# Mutating a minibinder against a Chloroflexota GST N-terminal domain-containing protein

Target sequence: MALIMYSIPGCGTCARAKREMIAEEIDFEERNININEQWYQEAIKLAVTVPIFIHEDDRVEIGWRGDSGCLFQ

Starting binder: SPGMSPEEYIRFFKENEEKFMEYFRKTRGEVTALVDAYRRGDLRPEHLARFIVLAARTAGLPPEERERLAELIRKDPHLREVFMEFLIAFHNQ

In silico complex, binder last:
């Protein structure tokens, strides 16, 4: 049940995902990659855009409900 | 030999084209983001290098060759254009 979300501030897709998950009472752990080097290093191994989701069964989902995300460095 | 040439990496892509296309289909949003950034003149070589390396991993390219491929994409504008042409062709389908 612990959904992980890698994100950056200022990404509109990340903001929408957070708003919708909160409204739908979906629990998640947000990992802001701008403030944590380990989370940044995890994210760059998975994708070139945020948001990135890791589901409890380890399935990786990139983007939010069909929306593309934001390129990150 | 210290590793494959740019031409050999292009051949690797073509020989494993279906695996790359599977990855592109799985990551359509990222392909769109890369193509849009490229068209705006905002795409950094690092973004393309990381994306192609992630795709190449699923096609079975070994870690040391992935590292070399990333370096070549960052340094070689011609190789970048070839891979961008592949992404644009996919995006336009």
């Amino acid at each position: 049940m612990a959904l992980i979300m890698y994100s950056i501030p200022g990404c509109g897709t990340c903001a929408r995902a957070k708003r919708e998950m909160i409204a739908e009472e979906i629990d998640f752990e947000e990992r802001n990659i701008n403030i944590n080097e380990q989370w940044y290093q995890e994210a760059i191994k998975l994708a070139v855009t945020v948001p990135i989701f890791i589901h409890e069964d380890d399935r990786v989902e990139i983007g939010w409900r069909g929306d593309s995300g934001c390129l990150f460095q | 030999s210290p590793g494959m040439s740019p031409e050999e990496y292009i051949r690797f892509f073509k020989e494993n084209e279906e695996k790359f296309m599977e990855y592109f289909r799985k990551t359509r949003g990222e392909v769109t983001a890369l193509v849009d950034a490229y068209r705006r003149g905002d795409l950094r070589p690092e973004h393309l290098a990381r994306f192609i390396v992630l795709a190449a991993r699923t096609a079975g390219l070994p870690p040391e060759e992935r590292e070399r491929l990333a370096e070549l994409i960052r340094k070689d504008p011609h190789l970048r254009e070839v891979f961008m042409e592949f992404l644009i062709a996919f995006h336009n389908q």

All structures and effects on binding described here come from computer prediction, not from laboratory measurement.

## Variant 1: R68Q

The starting binder is the first baseline. Its R68, in helix 4, makes no lasting contact with the target. What does glutamine do there?

Result: The mutation is predicted to be harmless. Q68 also stays clear of the target, which probably explains the indifference. The baseline is unchanged.

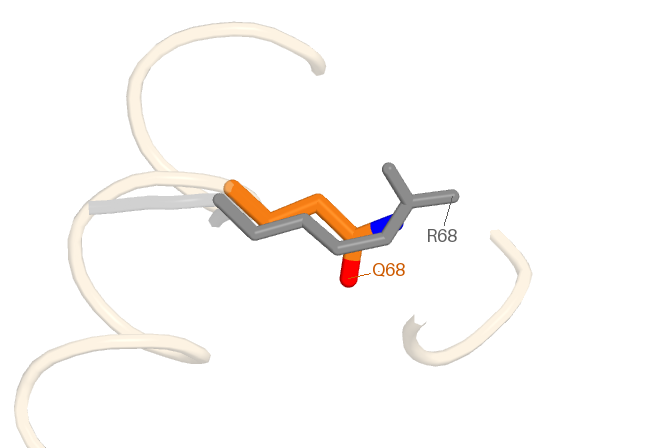
R68Q, with no target residue near enough to draw; close-ups show old side chains in gray, new ones in orange and target residues in blue. Each close-up shows one of several predicted models, with close polar atoms joined by dashes; only those that persist from model to model count as bonds in the text.

## Variant 2: E30G, R44K, F51P

Binder E30, in helix 2, lies against target A47, V48, T49 and I62, hydrogen-bonding to T49 and the backbones of V48 and T49. Loop residue R44 hydrogen-bonds to target Q73, and F51, in helix 3, rests on target V48. How does replacing all three fare?

Result: The variant is far inferior by the score, with no reliable placement on the target. Glycine and proline remove contacting side chains and can destabilize helices, but no single mutation can be blamed.

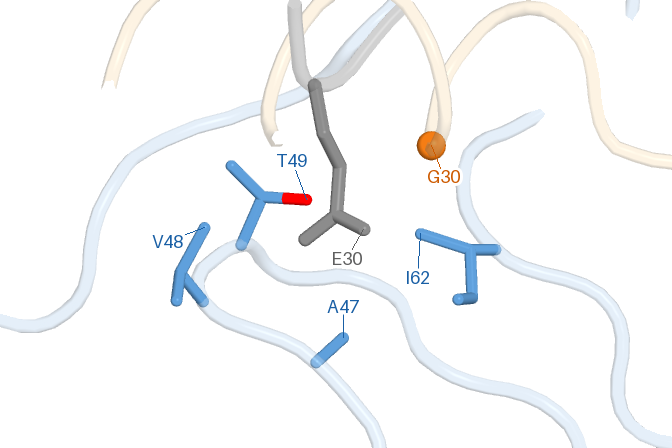
E30G beside target A47, V48, T49 and I62.

## Variant 3: R44F

Binder R44 both leans on target Q73 and hydrogen-bonds to it. What happens with phenylalanine?

Result: The modelled interaction gets stronger, and this becomes the baseline. F44 still lies against Q73, though the hydrogen bond goes, as does one from binder H47 to the target F72 backbone. An exposed hydrogen bond may be worth less here than a flat nonpolar surface.

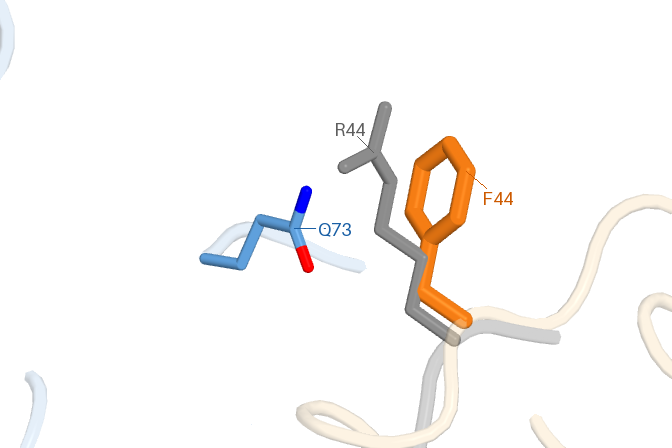
R44F beside target Q73.

## Variant 4: Y23F, L43F, F44H

Binder Y23, in helix 1, grazes target L46. In the loop, L43 grazes target L71 and F44 rests on target Q73. What follows from these aromatic substitutions?

Result: Together they are predicted to diminish binding, so the baseline stays. F23 and F43 have no persistent contact, and H44 only brushes Q73. All three contacts fade, and any could contribute.

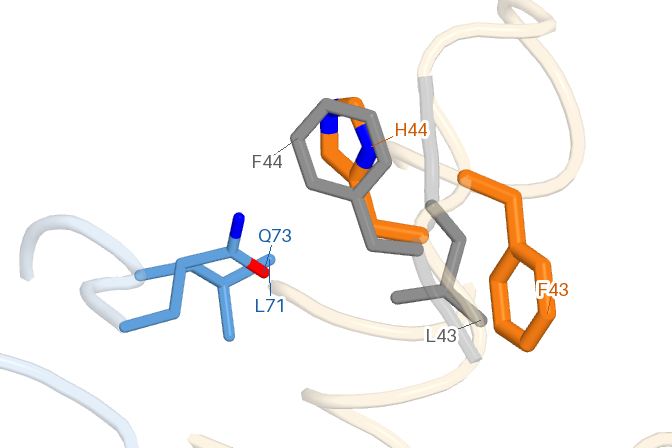
F44H and L43F beside target L71 and Q73.

## Variant 5: E30K, F44M, H47M

Binder E30 hydrogen-bonds to target V48 and T49, F44 meets target Q73, and H47, in helix 3, meets target L71. How do a charge reversal and two methionines perform?

Result: The combination is predicted to be very harmful, and no dependable complex emerges. Lysine cannot accept hydrogen bonds as glutamate does, making E30K a suspect, though it is not isolated.

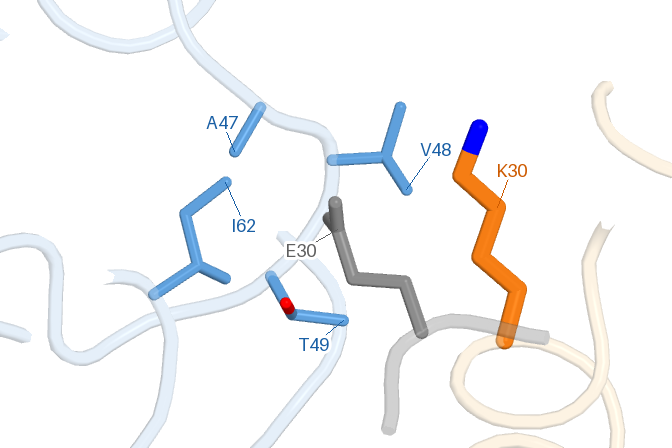
E30K beside target A47, V48, T49 and I62.

## Variant 6: T27V, F44Y, E46K

Binder T27, in a loop, skims target I62. F44 rests on target Q73, which E46, in helix 3, only brushes. What is the net effect?

Result: The score is essentially level, and the baseline stands. V27 still skims I62. Y44 leaves Q73, while K46 lies against it and forms a hydrogen bond, so loss and gain may cancel.

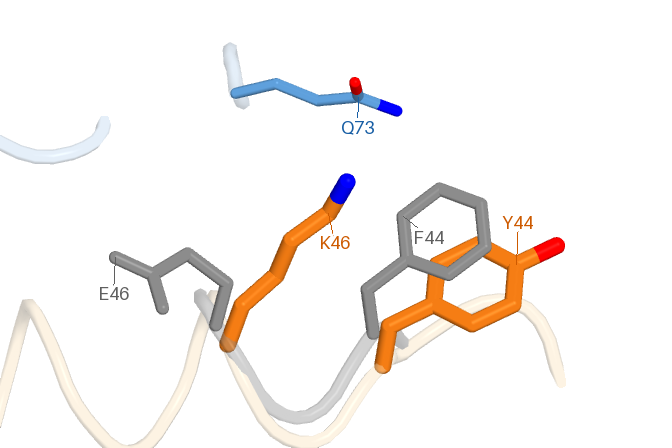
E46K and F44Y beside target Q73.

## Variant 7: A33L

Binder A33, in helix 2, sits against target L71. What does a larger hydrophobic side chain do?

Result: Predicted binding falls sharply, and alanine stays. L33 touches target S68 as well as L71, but binder E30 loses contact with target A47. Leucine probably crowds a tight spot and shifts the helix.

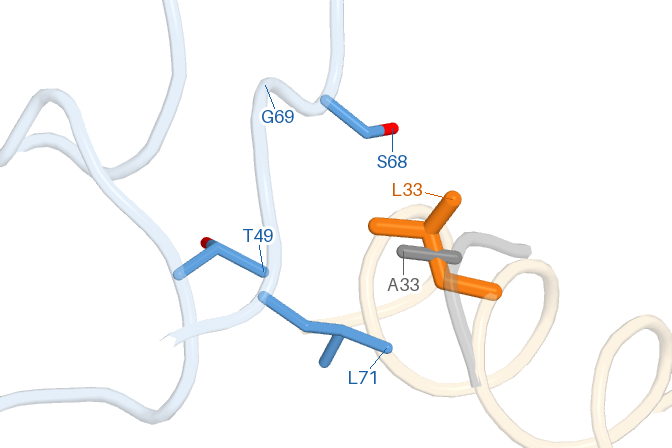
A33L beside target T49, S68, G69 and L71.

## Variant 8: G29S

Binder G29, in helix 2, makes glancing contact with target S68. Does serine change anything?

Result: The modelled interaction holds about steady, and the mutation is not kept. S29 hydrogen-bonds to the target I62 backbone, but binder A33 loses contact with target L71, perhaps offsetting the gain.

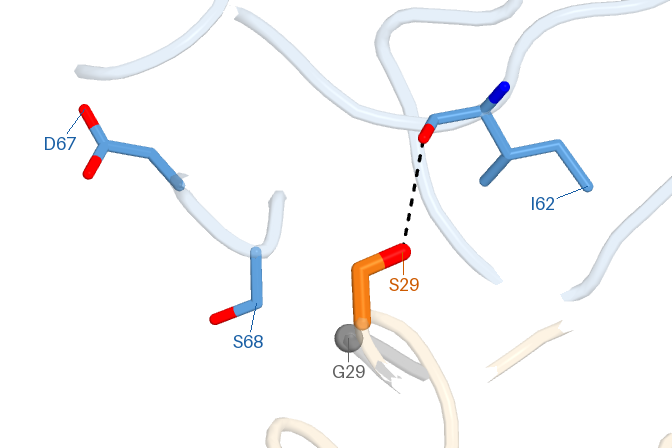
G29S beside target I62, D67 and S68.

## Variant 9: A37V

Binder A37, also in helix 2, just reaches target L71. How does valine compare?

Result: It is inferior by the score and is dropped, although V37 meets L71 more fully. The contacts do not explain this; valine's weaker preference for helices is one possibility.

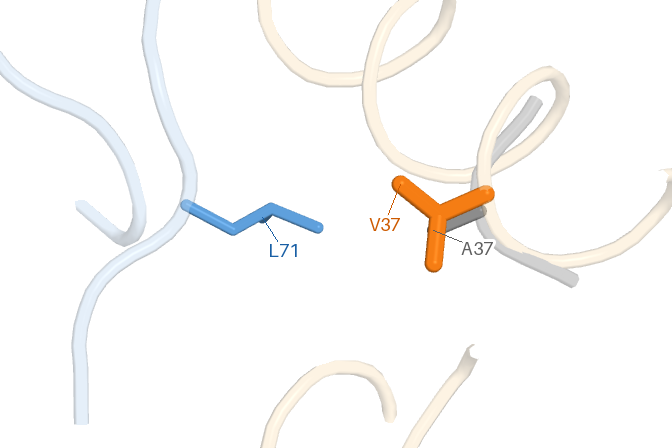
A37V beside target L71.

## Variant 10: T27W, H47M, R50Y

Binder T27 skims target I62, and H47 touches target L71. R50, in helix 3, lies against target I44, V48 and F72 and hydrogen-bonds to the backbones of A47 and F72. What comes of replacing them together?

Result: The set is predicted to diminish binding greatly, leaving the binder's position uncertain. Tyrosine cannot reproduce arginine's multiple hydrogen bonds, though the bulky tryptophan could also be responsible.

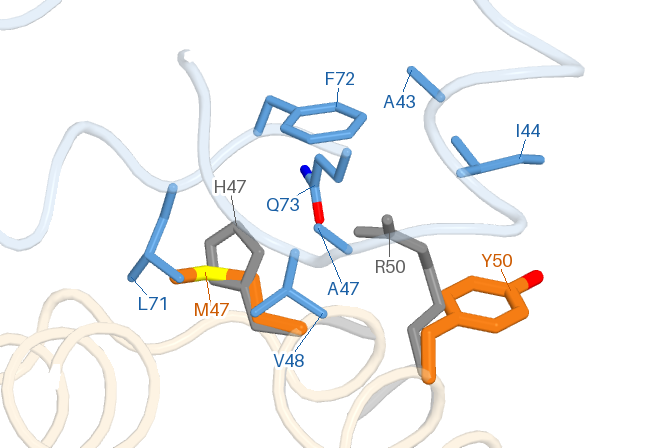
R50Y and H47M, laid onto the earlier design's pose, beside target A43, I44, A47, V48, L71, F72 and Q73.

## Variant 11: H47M

Binder H47 contacts target L71. What does methionine do on its own?

Result: It is predicted to be harmless, and the baseline remains. M47 keeps L71 and adds target Q73 without evident benefit. The losses in variants 5 and 10 therefore probably involve their other mutations.

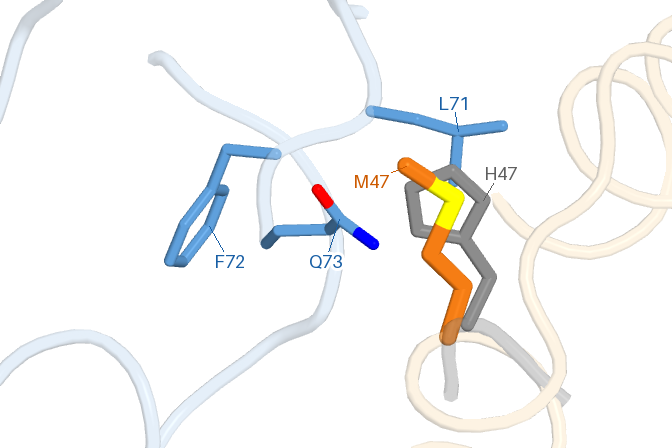
H47M beside target L71, F72 and Q73.

## Variant 12: F44Y, R50P, R57F

Binder F44 rests on target Q73, and R50 bonds to the backbones of target A47 and F72. R57, in helix 3, bonds to the target K45 backbone. How does this trio fare?

Result: The modelled interaction gets much weaker, with no trustworthy binding arrangement. Neither proline nor phenylalanine can supply arginine's hydrogen bonds, and proline may distort the helix, but the effects cannot be separated.

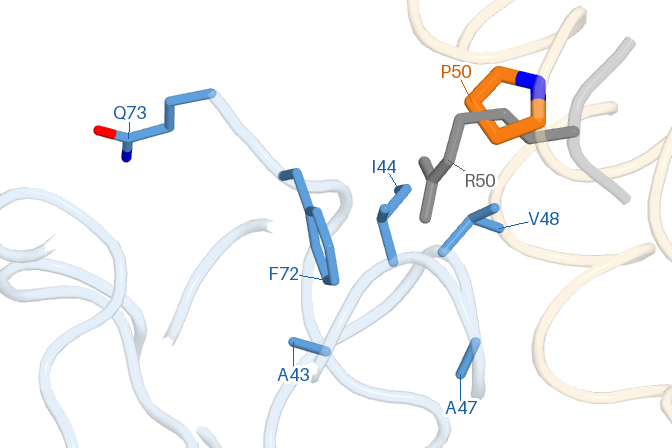
R50P beside target A43, I44, A47, V48, F72 and Q73.

## Variant 13: F51L

Binder F51 presses against target V48. What happens with a smaller nonpolar residue?

Result: Leucine is predicted to be harmful and is not kept. L51 still meets V48, and binder T32 gains target S68, but E30 loses its hydrogen bonds to target T49 and L34 leaves target L71. The ring may help hold helix 2 in position.

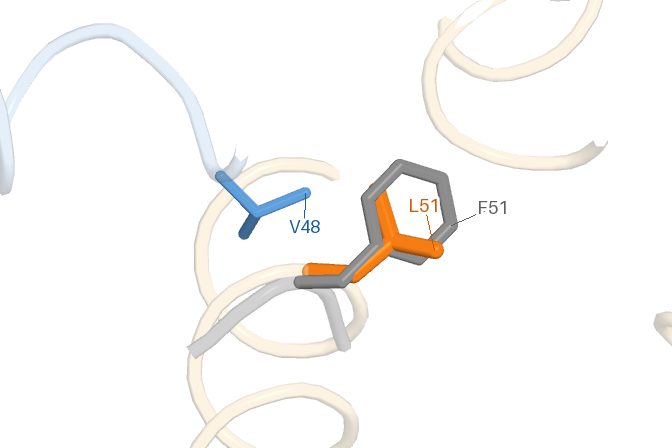
F51L beside target V48.

## Variant 14: T27H

Binder T27 has only marginal contact with target I62. What does histidine bring?

Result: The variant is superior by the score and becomes the baseline. H27 still only skims I62, but the binder G29 backbone now hydrogen-bonds to target S68, and binder L54 meets target K45. The benefit may come from a small repositioning. E30 again loses its bonds to target T49, so these appear dispensable.

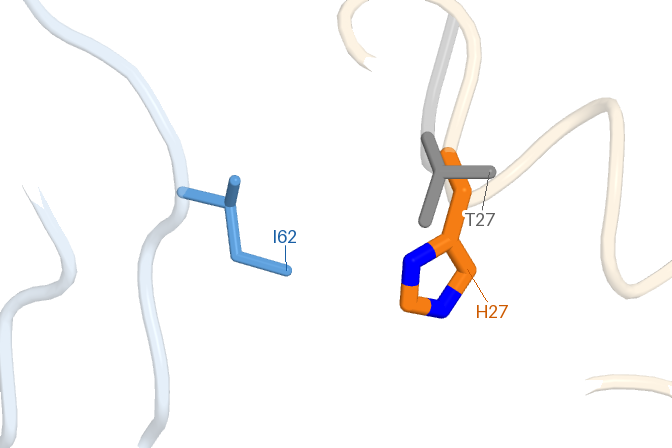
T27H beside target I62.

## Variant 15: R68Q

Binder R68 remains away from the target. Does glutamine behave differently in this baseline?

Result: Predicted binding is again about the same, as expected when neither residue engages the target. Arginine stays.

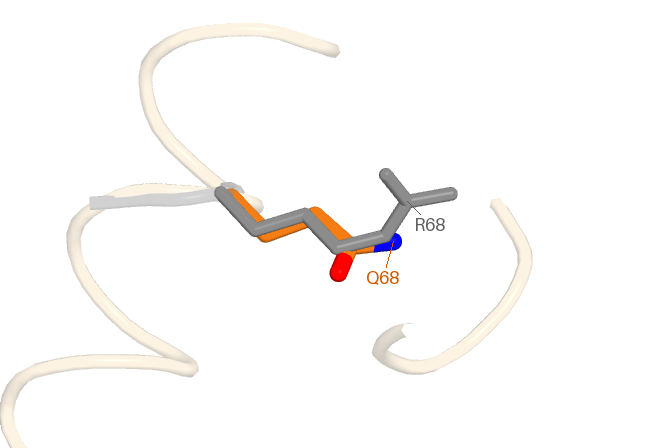
R68Q, with no target residue close enough to show.

## Variant 16: G3I, H47I, E64I

Binder loop residues G3 and E64 lack lasting target contacts, while H47 now touches target L71 and Q73. What do three isoleucines do?

Result: They are predicted to boost binding, and all three enter the baseline. I47 contacts target V48, L71, F72 and Q73, while binder R50 stops leaning on F72. I3 and I64 stay off the target. A branched side chain at 47 may fill this largely nonpolar patch better than histidine or methionine, though no variant tests H47I alone.

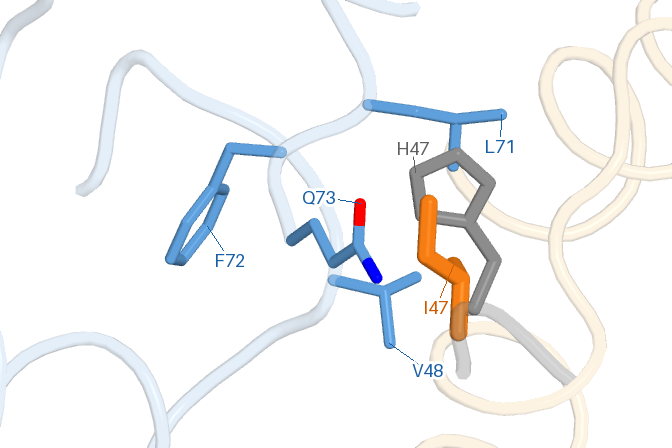
H47I beside target V48, L71, F72 and Q73.

## Variant 17: R50P

Binder R50 hydrogen-bonds to the backbones of target I44, A47 and F72 and lies against I44 and V48. What does proline alone do?

Result: The modelled interaction gets weaker, so arginine stays. P50 still touches I44 and V48 but forms none of those bonds. Binder F44 loses target Q73, and I47 loses L71 and Q73. New contacts, from binder L54 to target L46 and binder R66 to target Q41, apparently do not compensate. R50 probably anchors this region.

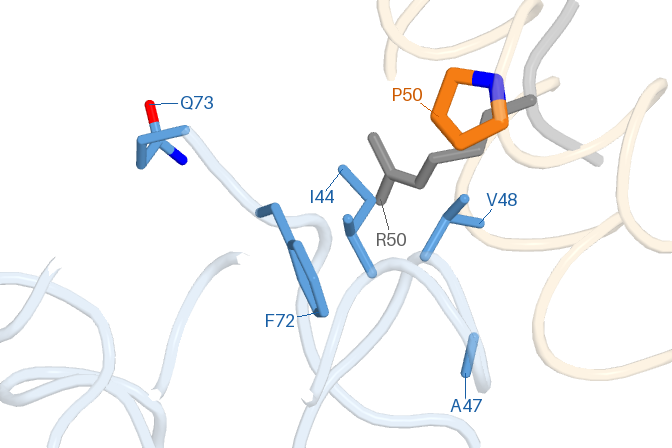
R50P beside target I44, A47, V48, F72 and Q73.

## Variant 18: R57E

Binder R57 now only grazes target K45. What does a negative charge near that lysine do?

Result: The mutation is predicted to be neutral and is not adopted. E57 forms no lasting salt bridge or other target contact, while binder R50 regains contact with target F72. Position 57 seems peripheral.

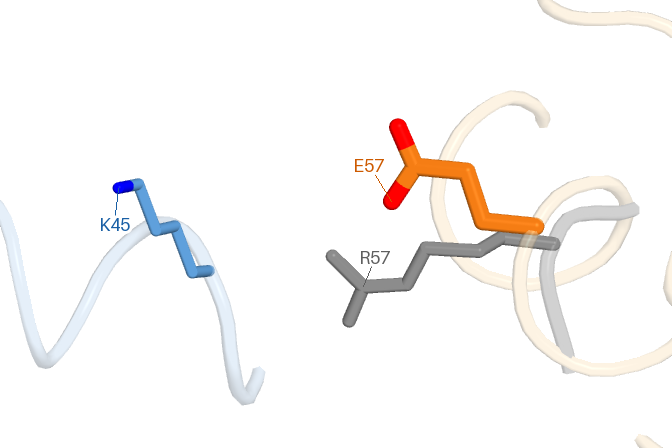
R57E beside target K45.

## The final design

The best design is variant 16, carrying G3I, T27H, R44F, H47I and E64I. It is far superior to the start by the score, and its interface is predicted with confidence.

Final binder: SPIMSPEEYIRFFKENEEKFMEYFRKHRGEVTALVDAYRRGDLFPEILARFIVLAARTAGLPPIERERLAELIRKDPHLREVFMEFLIAFHNQ

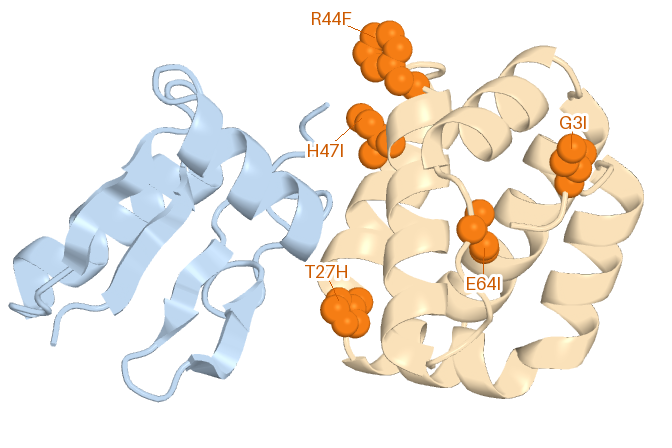
The final complex, with the target pale blue, the binder pale orange and side chains that differ from the start as orange spheres.

## What this target wants

The predictions favor a binder whose helices 2 and 3 cover target A47, V48 and L71 while hydrogen-bonding to nearby backbone. Arginine at binder position 50 bonds to target I44, A47 and F72. Glutamate at 30 bonds to V48, although it was never mutated alone.

Around these, the predictions favor nonpolar binder side chains: F51 against target V48, L34 against L71, L54 against K45 and A47, F44 against Q73, and probably I47 across V48, L71, F72 and Q73. Histidine at 27 appears to help indirectly, while positions 57 and 68 tolerate a change of charge.

They disfavor enlarging the binder's alanines at 33 and 37, shrinking F51 and putting proline at 50. Extra contact alone does not ensure a predicted gain.